# A minibinder for a DUF3572 domain-containing protein

The starting design is an 83-residue helical minibinder that rests its third and fourth helices, and the loop between them, against a DUF3572 domain-containing protein from unclassified Rhodobacterales. Every structure here is a model, and every verdict comes from calculation rather than from a measured affinity.

Target sequence: MVFDLASAEILAIKAIDWIAADNELFEIFLGSSGADLNDVKAGAKDNMFLGSVLDFILMDDDWVKAFCESKSFEFNEPFLARQFLPGGDLPNWT

Starting binder: SVRELFREYKEEYRELKKKYSEEEIKKAAEEEGIIFLGDAVNLIDNGIFDEDDFEILERVYNLNEENLEKLISLFKKLKSKQQ

Structure prediction before any mutation:
């Protein structure tokens, strides 16, 4: 269950895993984000990038459903995780 | 060590994927009540994580010796059924 920043980070890393497992989806993600593989490798350790991964998945409810089924999350959990990551609905501490 | 077992798991999984789909392997692990870790291997195989990232993978996928030993044992059993 997503309930803090750490659990949101875990969900987002599994989202990268889910995207990367599908070559077509991974190519779409790389193209839309302007990232190359090295950017994803560095970004997997960067909470701003993790937020952008979730932004990508959240564009399509079918992607959210498939991701949640694959990684055993409830449908609302990616939306909650986005709020904990930088750039979400929750205020970031600055 | 968990790191050494994960390396062995990766090798066994990669060999098994030559003959079985990931879905078939995942289903076999689930039937034994074993947590499937193929997703972690995909992150390494795709170049997103490497051995320096092991601590992240250990936390995210809850890697432990018991689960890895069970998976390695299962994969060796599935390979011997092929041969």
């Amino acid at each position: 269950m997503v309930f803090d920043l750490a659990s949101a980070e875990i969900l987002a890393i599994k989202a990268i895993d889910w995207i990367a497992a599908d070559n077509e989806l991974f190519e779409i993600f790389l193209g839309s984000s302007g990232a190359d593989l090295n950017d994803v490798k560095a970004g997997a350790k960067d909470n701003m990038f993790l937020g952008s991964v979730l932004d990508f998945i959240l564009m399509d409810d079918d992607w959210v459903k498939a991701f949640c089924e694959s990684k055993s999350f409830e449908f609302n959990e990616p939306f909650l995780a986005r709020q904990f990551l930088p750039g979400g609905d929750l205020p970031n501490w600055t | 060590s968990v790191r050494e077992l994960f390396r062995e798991y990766k090798e066994e999984y990669r060999e098994l994927k030559k003959k079985y789909s990931e879905e078939e392997i995942k289903k076999a692990a689930e039937e034994e009540g074993i947590i499937f870790l193929g997703d972690a291997v995909n992150l390494i195989d795709n170049g997103i994580f490497d051995e320096d990232d092991f601590e992240i993978l250990e936390r995210v996928y809850n890697l432990n010796e018991e689960n890895l030993e069970k998976l390695i044992s299962l994969f060796k059993k599935l390979k011997s059924k092929q041969q």

The binder's Ile48, Phe49 and Val60 cover a nonpolar patch formed by the target's Ile10, Ile13, Ile16, Val40 and Ala44. At its edges, binder Asp39 and Asp53 form salt bridges with target Lys71 and Lys45, respectively. Each mutant is built on and compared with the reference, the best design so far.

## Helices 2 to 4

Problem: What happens when N46Q in helix 3 joins I56T and Y61E in helix 4?

Solution: Predicted affinity is lower, and the mutant cannot be placed reliably. The original Asn46 hydrogen-bonds to the backbone of target Ala20, Ile56 lies against target Lys45, and Tyr61 touches target Lys14 and hydrogen-bonds to Asp17. Disturbing any of these could be responsible.

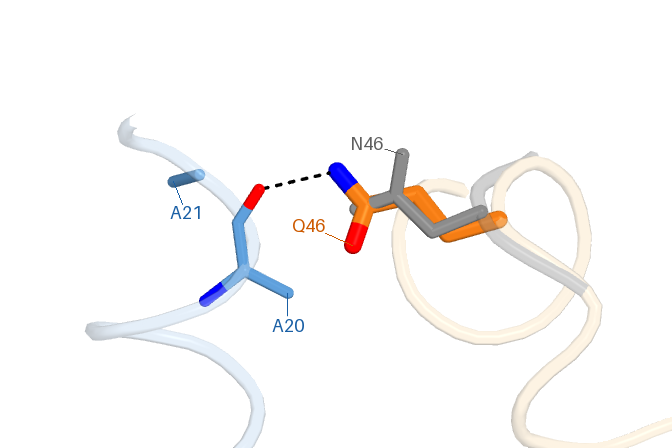
N46Q near target Ala20 and Ala21, with the old side chain gray, the new one orange and target residues blue. Here and below, any dashes link polar atoms that lie close in one sampled model; only those that persist from model to model count as bonds in the text.

Problem: How do K26R in helix 2 and D39E in helix 3 fare together?

Solution: The modelled interaction gets stronger, and this mutant becomes the reference. Lys26 only grazes target Ser70, and Arg26 finds no lasting partner. The longer Glu39 still rests on target Asp17 and may ease repulsion from it, but gives up the salt bridge to target Lys71. Neither replacement can be credited alone.

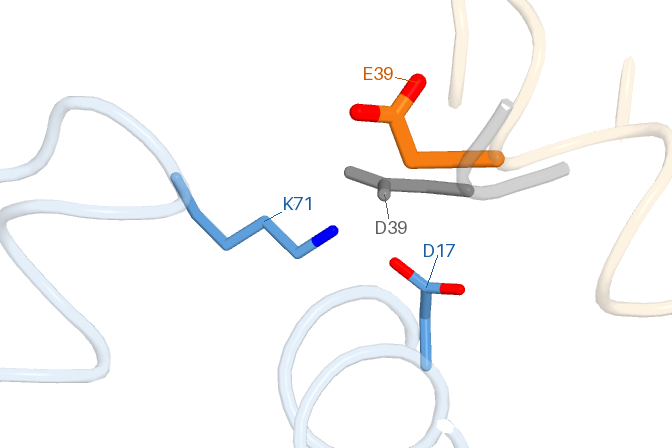
D39E with target Asp17 and Lys71.

Problem: What about I48D and D50E in the loop, with V60W in helix 4?

Solution: The calculation strongly disfavors them. The binder adopts a different pose, with Trp60 on target Ile16 and Val40, where Ile48 used to sit. Asp48 makes only glancing contact, and Glu50 loses Asp50's salt bridge to target Lys41.

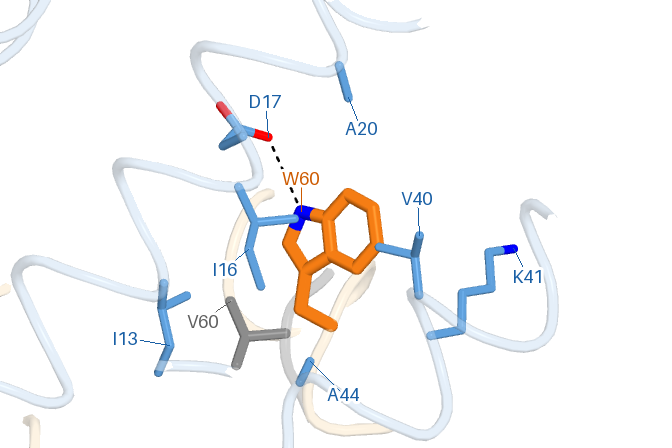
V60W among target Ile13, Ile16, Asp17 and Val40, with the old binder laid onto the new pose.

Problem: Does helix 4 accept E55D and V60K?

Solution: The pair is predicted to be harmful. Position 55 has no stable partner either way. Lys60 forms a salt bridge with target Glu9, but Val60's packing on target Ile10, Ile13 and Lys14 is gone. The pose shifts, and binder Asp50 loses its salt bridge. The new charge pair apparently does not repay these losses.

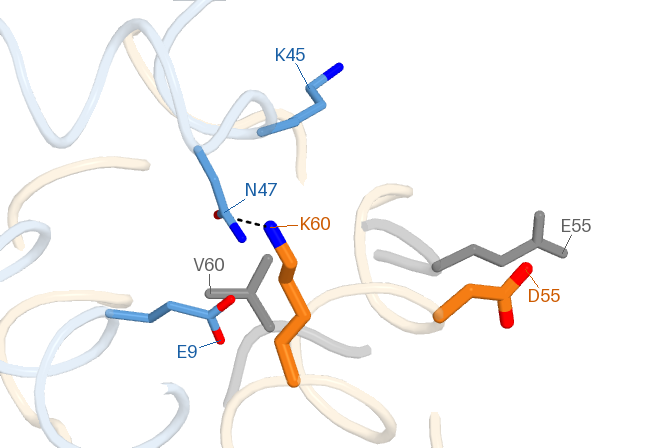
V60K and E55D near target Glu9, Lys45 and Asn47, with the old binder laid onto the new pose.

## The central loop and its neighbors

Problem: What does D53E, which lengthens a loop side chain by one carbon, do?

Solution: The modelled interaction gets weaker. Glu53 keeps the salt bridge to target Lys45 and also packs against it, while binder Ile56 loses its contact with that lysine. The longer acid may crowd out its neighbor.

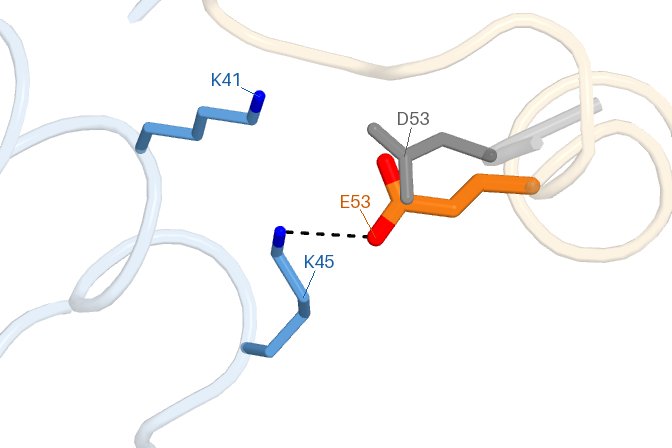
D53E with target Lys41 and Lys45.

Problem: What does I48D do by itself?

Solution: Predicted affinity is far lower, and no dependable pose emerges. Ile48 covers target Ile16 and Val40, where a carboxylate would probably have to shed water without gaining a partner. This replacement could alone account for the earlier result with D50E and V60W.

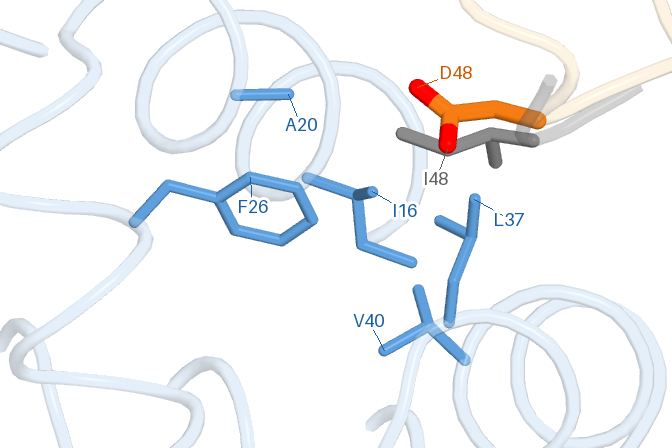
I48D near target Ile16, Leu37 and Val40, with the mutant laid onto the reference pose.

Problem: How does I48N fare alongside L43S and V60L?

Solution: The combination is predicted to be very damaging, leaving the binder's position uncertain. Asn48 is neutral but still polar, so it plausibly suits the nonpolar patch poorly too. However, Ser43 also removes the leucine resting on target Asp17, and Leu60 alters another packing side chain, so the causes cannot be separated.

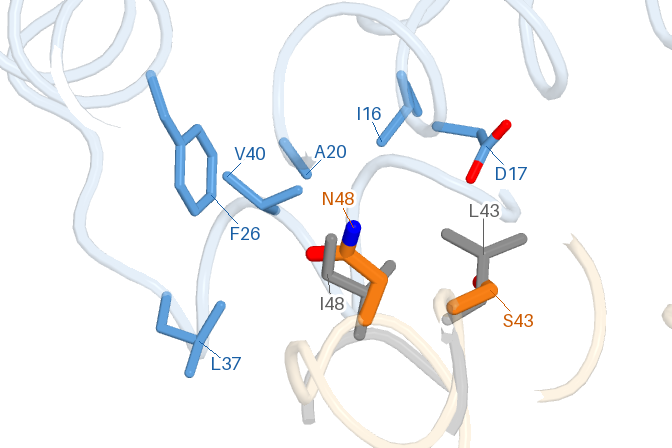
I48N and L43S near target Ile16, Asp17 and Val40, with the mutant laid onto the reference pose.

Problem: What follows from N46L, D53W and V60M together?

Solution: The modelled interaction gets much weaker, with no convincing pose. In the reference, Asn46 only brushes target Ala20 and Leu37, whereas Val60 packs on the isoleucines and Asp53 pairs with target Lys45. Tryptophan cannot supply that salt bridge, though all three replacements remain suspects.

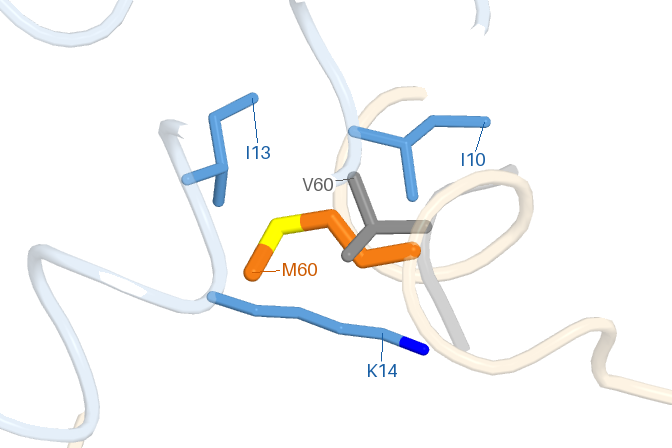
V60M near target Ile10, Ile13 and Lys14, with the mutant laid onto the reference pose.

Problem: And D53W alone?

Solution: It is strongly disfavored by the calculation, which again settles on no pose. A bulky neutral ring now stands in for the partner of target Lys45. Together with D53E, this suggests that position 53 needs both negative charge and a short reach.

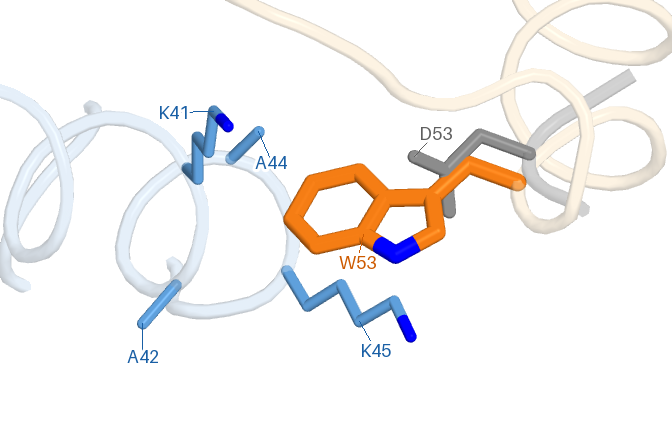
D53W near target Lys41, Ala44 and Lys45.

Problem: What if E39M and N46R in helix 3 accompany D53E?

Solution: Predicted affinity falls sharply, and the model offers no trustworthy pose. Met39 removes the acid resting on target Asp17, and Arg46 brings a long cation to a lightly touching position. D53E alone costs less in the calculation, so one or both probably add to the loss.

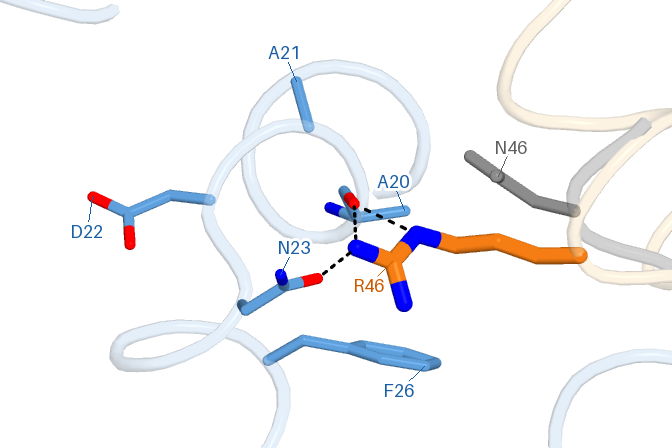
N46R near target Ala20, Asp22 and Phe26.

## Helix 4 and helix 2

Problem: What is the effect of I56Y in helix 4?

Solution: It is predicted to be advantageous, giving a new reference. Tyr56 keeps the contact with target Lys45, and its larger ring also reaches target Ile13, which may explain the gain. As the pose shifts, binder Glu22 pairs with target Lys71, despite nearing Asp17, and binder Arg26 hydrogen-bonds to the backbone of target Ser70. In exchange, binder Ile48, Asp50 and Val60 lose touch with target Ile16, Lys41 and Ile13, respectively.

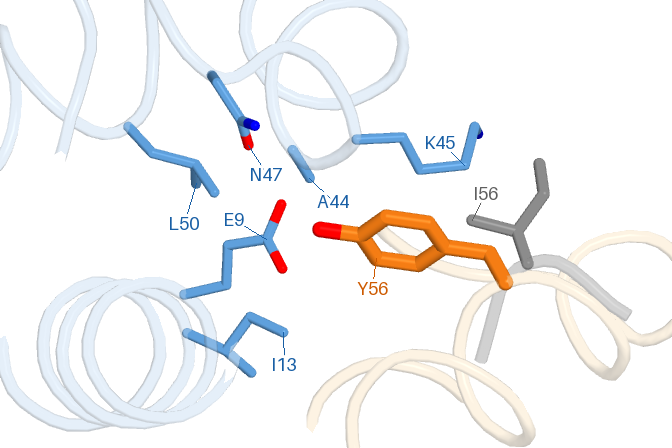
I56Y with target Ile13, Ala44 and Lys45, with the old binder laid onto the new pose.

Problem: How does V60K fare by itself on this reference?

Solution: Predicted affinity is lower. Lys60 again forms a salt bridge with target Glu9, but the valine's contact with target Ile10 disappears, and binder Phe49 leaves target Ile13. Once more, lost packing seems to outweigh a charge pair.

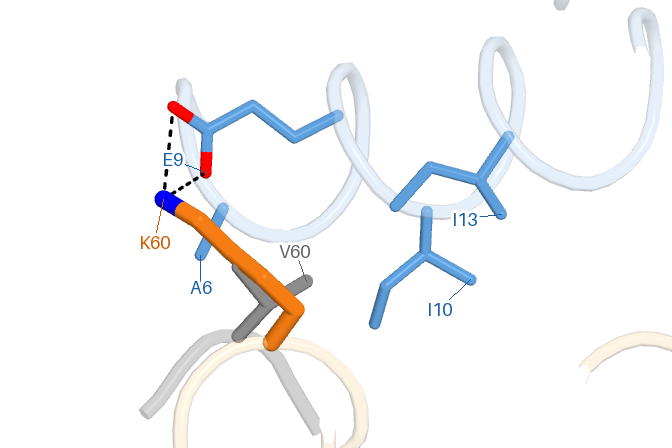
V60K near target Glu9, Ile10 and Ile13.

Problem: What if V60K comes with Y61F and, in helix 2, E23K?

Solution: Predicted affinity is higher, and all three are carried into the reference. Lys23 forms a salt bridge with target Glu69, where Glu23 had no partner. Phe61 covers target Ile13 as well as the Ile10 that Tyr61 touched, and Lys60 pairs with target Glu9 while resting on Ile13. Binder Ile48 regains target Ile16, and Arg26 hydrogen-bonds to the backbone of target Lys71, although binder Phe49 leaves Ile13. Since V60K alone is disfavored, the gain presumably depends on one or both companions.

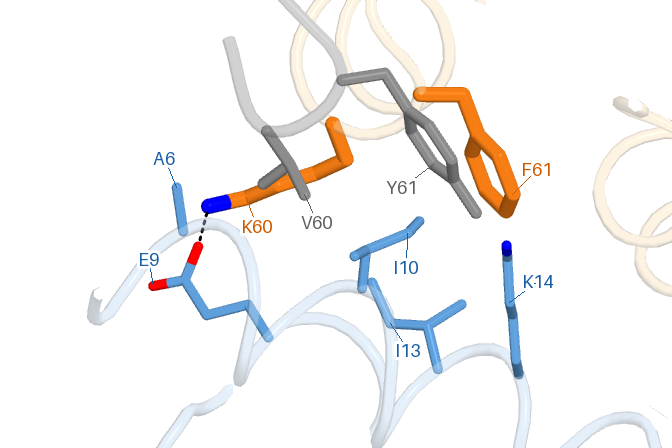
V60K and Y61F with target Glu9, Ile10 and Ile13.

## Helix 1, helix 5 and the loops

Problem: What do V2E and E11K do in helix 1?

Solution: They are predicted to be harmful. Neither position engages the target before or after. Binder Arg26 loses its hydrogen bond to target Lys71, but the contacts do not explain why.

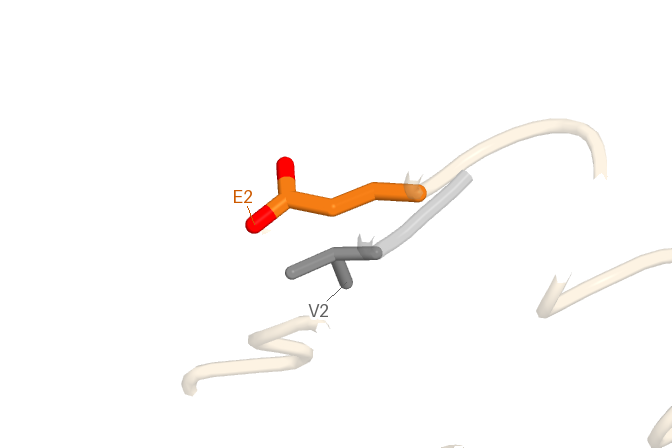
V2E, with no target residue close enough to draw.

Problem: What about the loop replacements Y20L and D52E, with L74F in helix 5?

Solution: The modelled interaction weakens. None holds a target contact, yet the binder loses Phe61's packing on target Ile10 and the hydrogen bonds from Arg26 and Tyr56 to the backbones of target Lys71 and Ala44. An indirect effect on the binder's shape is possible.

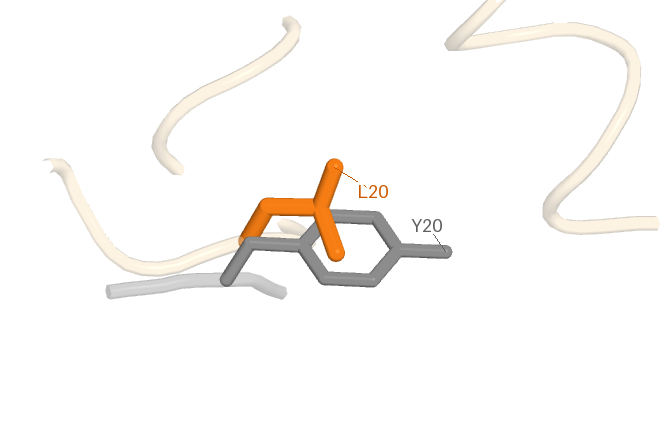
Y20L, with no target residue within drawing range.

Problem: How does the charge reversal K77E in helix 5 fare?

Solution: It is predicted to be tolerated, with essentially no change, so the reference stays. Neither side chain engages the target, and a new contact between binder Phe61 and target Lys14 brings no clear benefit.

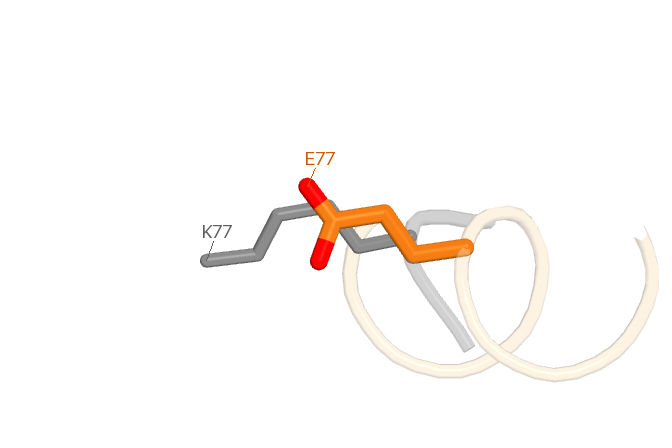
K77E, with no target residue near enough to show.

Problem: What happens when D52E is paired with K79L in helix 5?

Solution: Predicted affinity is about the same, and the reference is kept. Both positions remain without target partners. This points to Y20L or L74F as the likelier cause of the earlier loss involving D52E.

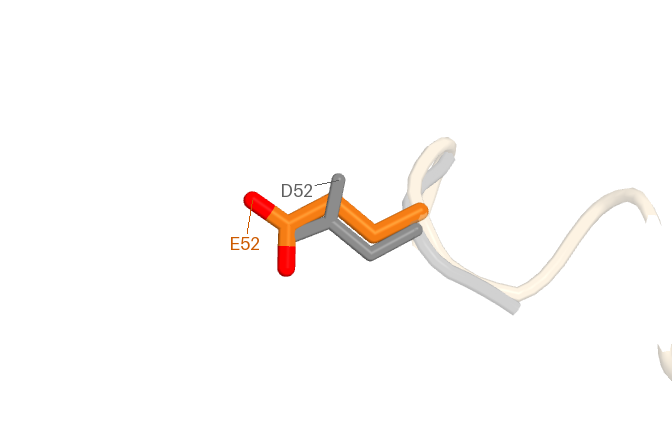
D52E, with no target residue close enough to draw.

## What this target wants

The best design carries E23K, K26R, D39E, I56Y, V60K and Y61F. Its interface is modelled with confidence, and its predicted affinity is far higher than that of the start.

Final binder: SVRELFREYKEEYRELKKKYSEKEIRKAAEEEGIIFLGEAVNLIDNGIFDEDDFEYLERKFNLNEENLEKLISLFKKLKSKQQ

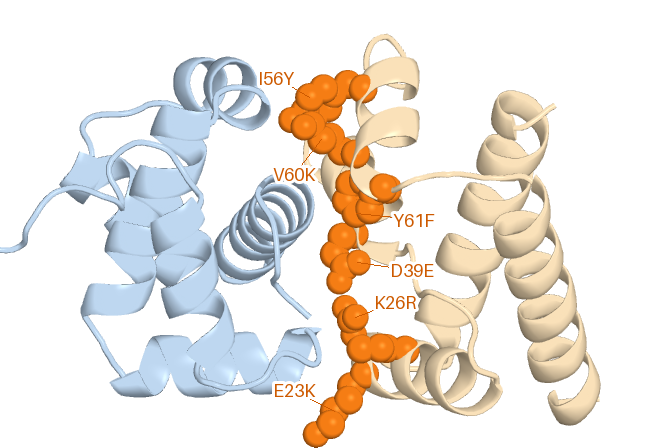
The final complex, with the target pale blue, the binder pale orange and the side chains that differ from the start as orange spheres.

The predictions favor a nonpolar center: binder Ile48 on target Ile16 and Val40, Phe49 on target Ala44, and the rings of Tyr56 and Phe61 over target Ile13, with Phe61 also covering Ile10.

Around it they favor complementary charges, above all the short Asp53 against target Lys45. In the final model, binder Glu22 and Glu39 both pair with target Lys71, Lys23 with target Glu69, and Lys60 with target Glu9, while Arg26 hydrogen-bonds to the target's backbone.

They disfavor aspartate and probably other polar residues at binder position 48, longer or bulkier side chains at 53, and lysine at 60 without the accompanying replacements. Even positions away from the target deserve care, since changing them can lower predicted affinity.